User: What chemical problem does this site on the RNA 3'-terminal-phosphate cyclase from Gammaproteobacteria pose for an 81-residue minibinder?

Target: MSAEKVAHQLASEAKRYLASPAAVGEYLADQLILPLALAGDGSFTVAKTSAHLLTNIAVVEQFLPVRFSCEPLDGGYLIQVRG

Starting binder: MTYEEAVAKFKVIVEKAYNGDEAYFEEGEDVTIQLLSEGYTTAKALQIIYAAAADYDENEYPEVYDKMQDAHDSAVRKFRQ

Advisor: The binder has to cover nonpolar groups while satisfying the polar ones among them. On the target, a helix presents A51, L54, A58 and E61, beside a loop carrying T49 and S50. A strand from R67 to P72 offers charged side chains and backbone hydrogen-bonding groups, with Y77 nearby. All structures here are computed, and every effect on binding comes from a calculated assessment of the interface, not an experiment.

User: Taking the starting binder as the reference, what does T41D/Q47L/R77S do?

Advisor: It gives a far poorer predicted binder, with no reliable placement on the target. In the reference, binder T41 hydrogen-bonds to the target's F68 backbone, Q47 lies against target L54 and A58, and R77 rests on target P72. The mutations arrive together, so none can be singled out.

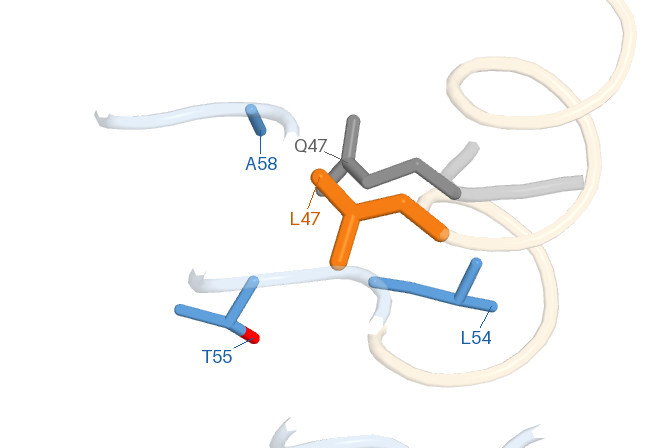
Q47L near target L54, T55 and A58, with the old side chain gray, the new one orange and target residues blue. Each close-up shows one of several predicted models, with close polar atoms joined by dashes; the discussion ignores those that don't recur across predictions.

User: What about E58I?

Advisor: The modelled interaction gets much weaker, and the pose becomes uncertain. Binder E58, in a loop, touches target S50 and hydrogen-bonds to the backbone of A51. Isoleucine's side chain cannot make that bond, which may explain the loss.

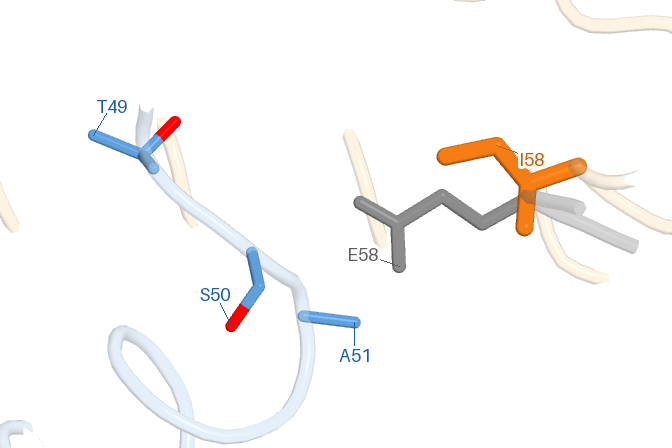
E58I beside target T49, S50 and A51.

User: And Q69R, in the binder's fourth helix?

Advisor: This is a much poorer predicted binder. Glutamine hydrogen-bonds to target T49 and Y77, whereas arginine only leans against Y77. Its length and positive charge may be awkward near target K48.

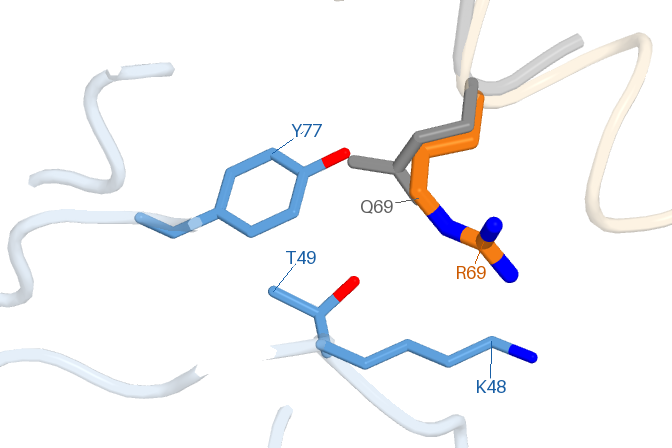
Q69R with target K48, T49 and Y77.

User: How does G39N fare?

Advisor: The modelled interaction gets stronger, and this variant becomes the reference. The binder's loop hydrogen-bonds to target R67 through its backbone with either residue. Asparagine adds a polar side chain and restricts the loop's flexibility, but the unchanged contact leaves the gain unexplained.

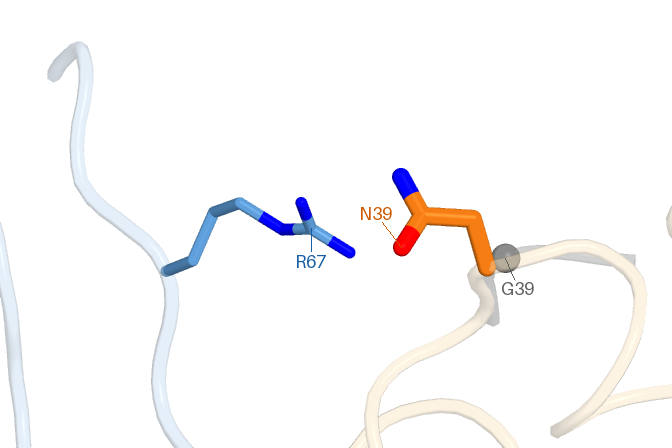
G39N next to target R67.

User: With N39 in place, what does Q69I do?

Advisor: Predicted binding stays about level, so the reference stands. Isoleucine gives up the hydrogen bonds to target T49 and Y77 and only grazes them, while binder L46 shifts its contact from target T49 to C70. Those bonds seem dispensable, so their loss alone probably does not explain the arginine result.

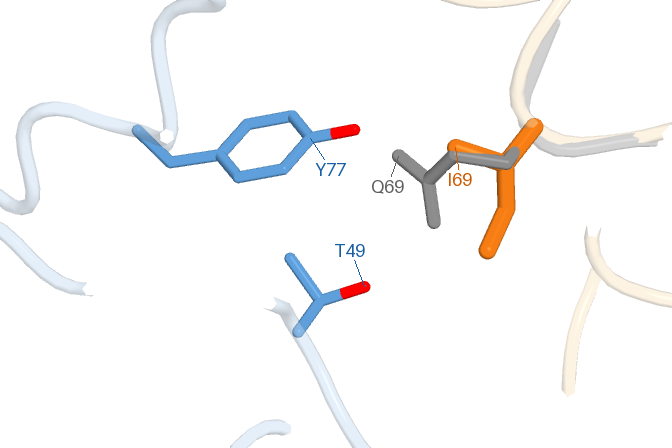
Q69I with target T49 and Y77.

User: What happens with T42Y?

Advisor: The result is a far poorer predicted binder, without a dependable pose. Binder T42, in the third helix, hydrogen-bonds to target E71 and the C70 backbone. A bulky, rigid ring may not fit so close to the strand.

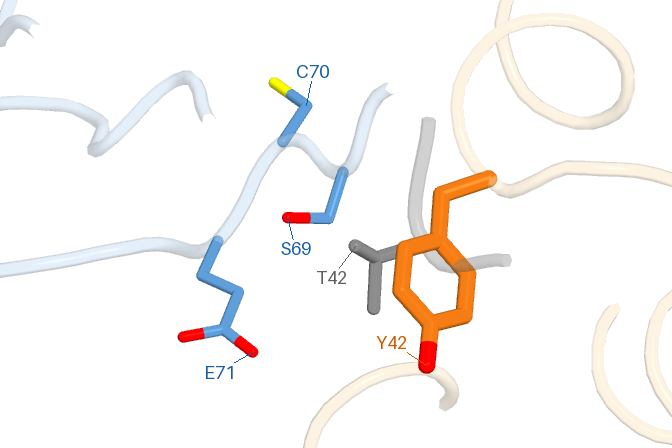
T42Y by target S69, C70 and E71.

User: And H72Y?

Advisor: The modelled interaction is essentially unchanged, and the mutation is not kept. Binder H72 has no lasting contact with the target, while tyrosine reaches the backbone of target C70 with a hydrogen bond. An added bond need not bring a net gain, perhaps because it replaces one to water.

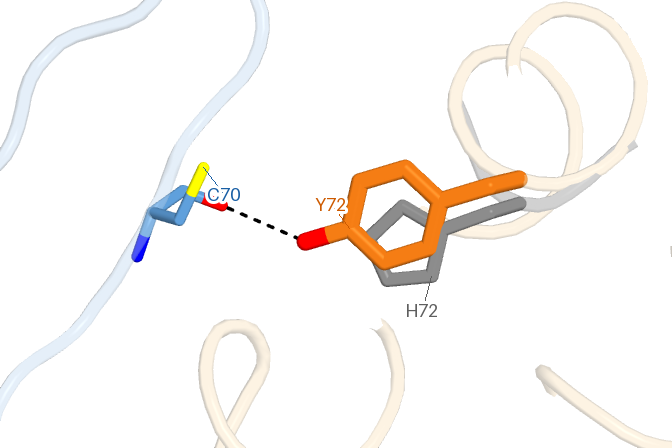
H72Y near target C70.

User: What does L46M/Q69E/H72Y give?

Advisor: It is a better predicted binder and becomes the reference. Binder M46 keeps leucine's contact with target L54 and trades T49 for Y77. Binder E69 retains the hydrogen bond to target T49 but leaves Y77, and binder Y72 bonds to the target's C70 backbone while lying against Y77.

Elsewhere, binder Y50 engages target T49 more fully and binder E58 gains contact with A51, while binder K44 loses a salt bridge to target E61. Methionine and tyrosine may enclose target Y77 well together, but H72Y alone is neutral and no single mutation can take the credit.

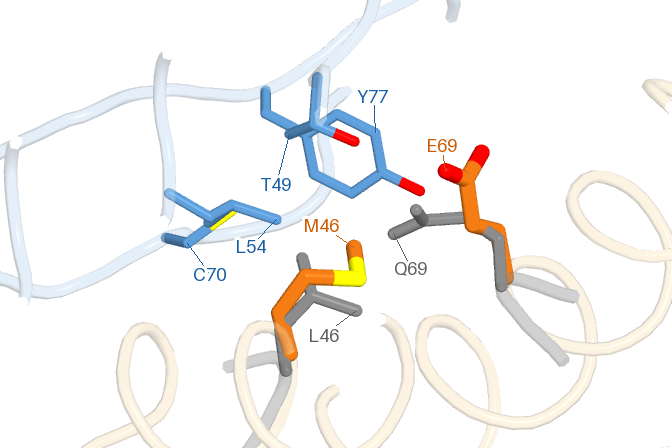
L46M and Q69E among target T49, L54, C70 and Y77.

User: On that background, what about T42E?

Advisor: The modelled interaction gets stronger, making this the new reference. Glutamate keeps the hydrogen bond to the target's C70 backbone and lies along S69 and C70, giving up E71. Binder N39 gains a further bond to target R67, and binder T41 switches its bond from the target's F68 backbone to E61. Binder A43 and E58 lose touch with target S69 and S50, respectively. A flexible side chain may let this region settle as tyrosine cannot.

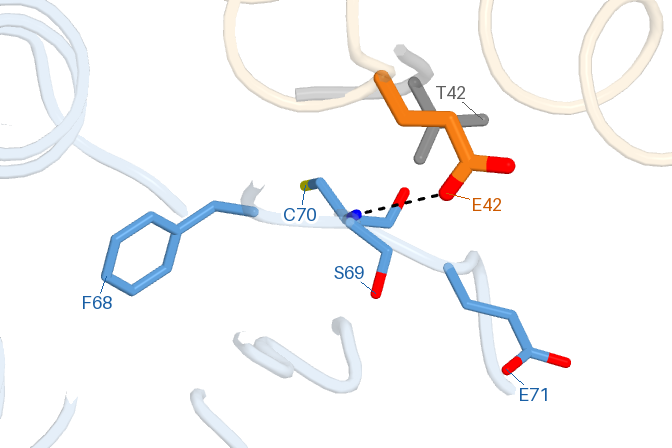
T42E along target F68, S69, C70 and E71.

User: What is the effect of D73L?

Advisor: The modelled interaction becomes far weaker, with no trustworthy pose. Binder D73 touches target P72 and Y77 and hydrogen-bonds to the latter. Leucine is of similar size but cannot accept that bond, suggesting that polarity matters here.

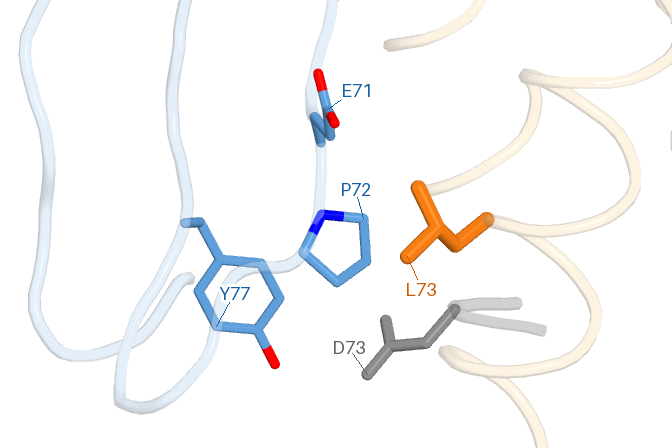
D73L near target E71, P72 and Y77.

User: And K44F?

Advisor: This variant is a much poorer predicted binder, and its placement is uncertain. Binder K44 only brushes target A58 and E61, so its contacts do not account for so large an effect. Removing a positive charge near E61, or adding a ring, could be responsible.

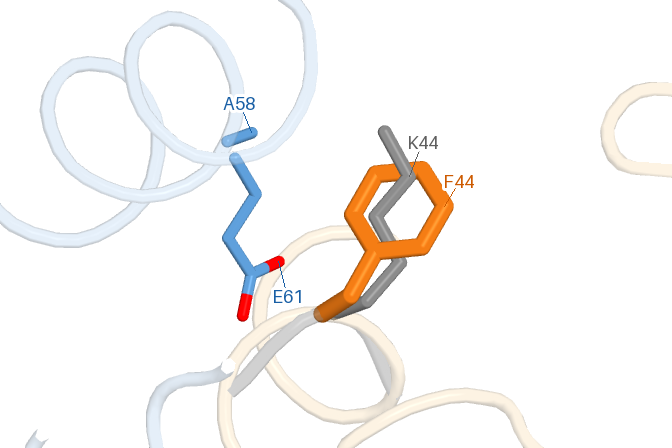
K44F overlaid on the reference pose, with target A58 and E61.

User: How does Y72I compare?

Advisor: Predicted binding weakens sharply, and no convincing pose emerges. Binder Y72 hydrogen-bonds to the target's C70 backbone and sits against C70 and Y77. Yet histidine is tolerated in an earlier background without these contacts. Isoleucine's branched shape may suit this helix position poorly, or the revised interface may now depend on tyrosine.

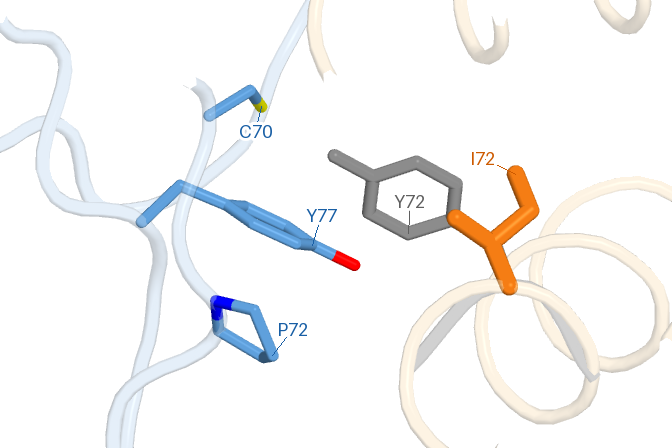
Y72I overlaid on the reference pose, with target C70, P72 and Y77.

User: What about R77M?

Advisor: It is neither a better nor a poorer predicted binder, so R77 stays. Both side chains rest on target P72, suggesting that the nonpolar stretch matters more than the charge. Target K48 gains a hydrogen bond from binder Y50 and salt bridges with binder E58 and E69, without net benefit.

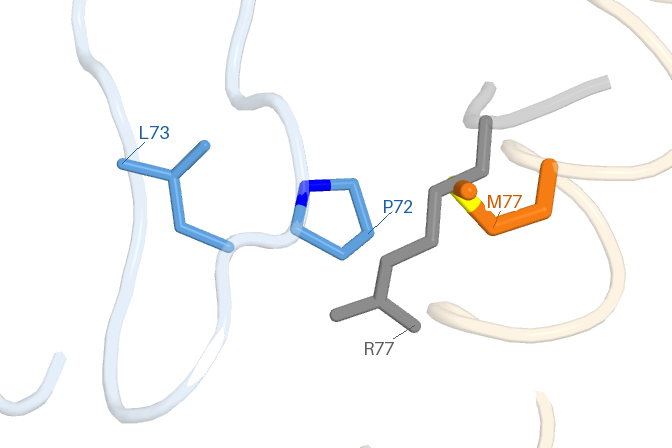
R77M beside target P72 and L73.

User: What comes of E42R/D73V/R80S?

Advisor: The modelled interaction gets much weaker, and the binder cannot be placed reliably. The mutations reverse the charge beside target C70, remove the hydrogen-bond partner of target Y77, and take away the arginine that pairs with target E71. The valine echoes D73L, but the individual effects are not separable.

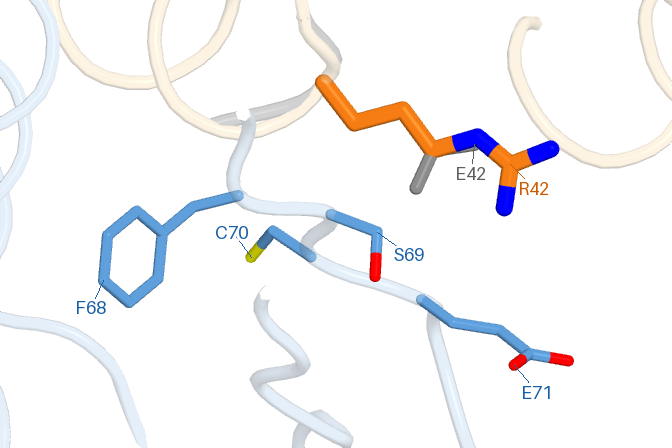
E42R overlaid on the reference pose, with target F68, S69, C70 and E71.

User: And A23S/M46L/R80N?

Advisor: Predicted binding holds about steady, and the reference stays. Binder position 23 makes no persistent target contact either way. Binder L46 returns to target T49 and L54, leaving Y77, and binder N80 loses arginine's salt bridge to target E71. Binder Y50 also loses its bond to the target's T49 backbone, and Y72 no longer leans on C70. Neither methionine nor that salt bridge appears essential, though effects could offset each other.

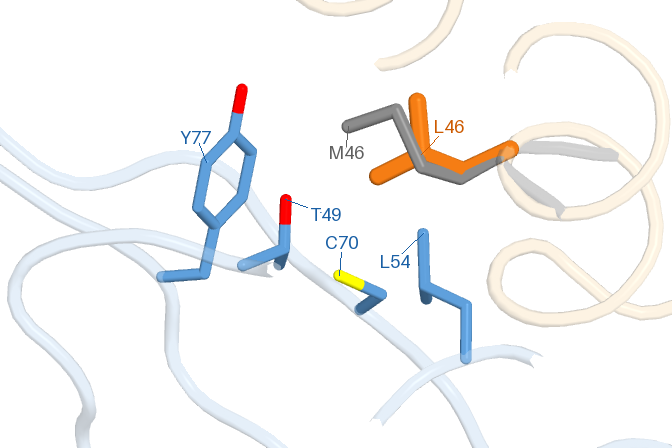
M46L with target T49, L54, C70 and Y77.

User: What does R80K do?

Advisor: It makes a poorer predicted binder and is not adopted. Lysine keeps the salt bridge to target E71 but loses arginine's close packing there, and binder Y72 stops leaning on target C70. The variant containing N80 loses these contacts too without a penalty, so they do not fully explain the decline.

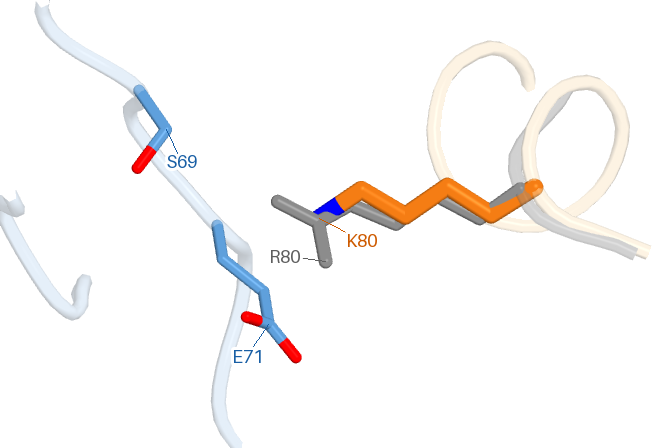
R80K near target S69 and E71.

User: Which design is best overall?

Advisor: The one carrying G39N/T42E/L46M/Q69E/H72Y. It is a far better predicted binder than the start, and its interface is modelled with confidence.

Final binder: MTYEEAVAKFKVIVEKAYNGDEAYFEEGEDVTIQLLSENYTEAKAMQIIYAAAADYDENEYPEVYDKMEDAYDSAVRKFRQ

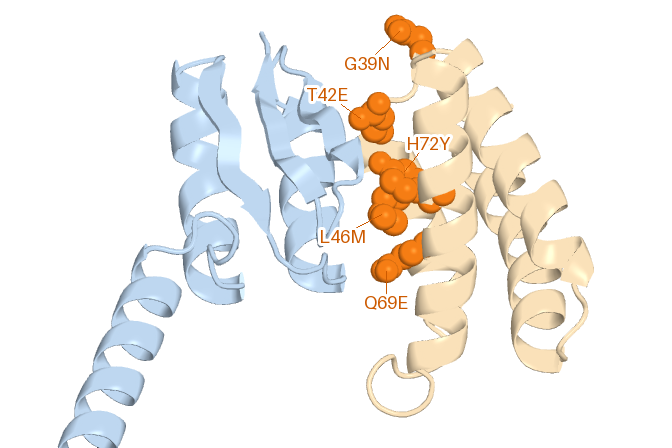
The final complex, with the target pale blue, the binder pale orange and side chains that differ from the start as orange spheres.

User: So what does this target want from a binder?

Advisor: The predictions favor polar partners along the target's strand and nonpolar cover beside it. Binder N39 bonds to target R67, T41 to E61, and A43 to F68 backbone to backbone, while a flexible glutamate at 42 meets the C70 backbone.

Against the target's helix, the favored design places methionine or leucine at 46 and glutamine at 47 over L54, with Y50 spanning target T49 to L54. Around target Y77, the predictions favor tyrosine at binder position 72 and a hydrogen-bonding aspartate at 73. Binder V76 and a long side chain at 77 cover target P72. Glutamate is carried at binder position 69, where glutamine and isoleucine perform alike, and arginine is preferred to lysine at 80.

They argue against tyrosine at 42, phenylalanine at 44, arginine at 69, isoleucine at 72, and swapping the binder's acidic E58 or D73 for branched hydrocarbon side chains.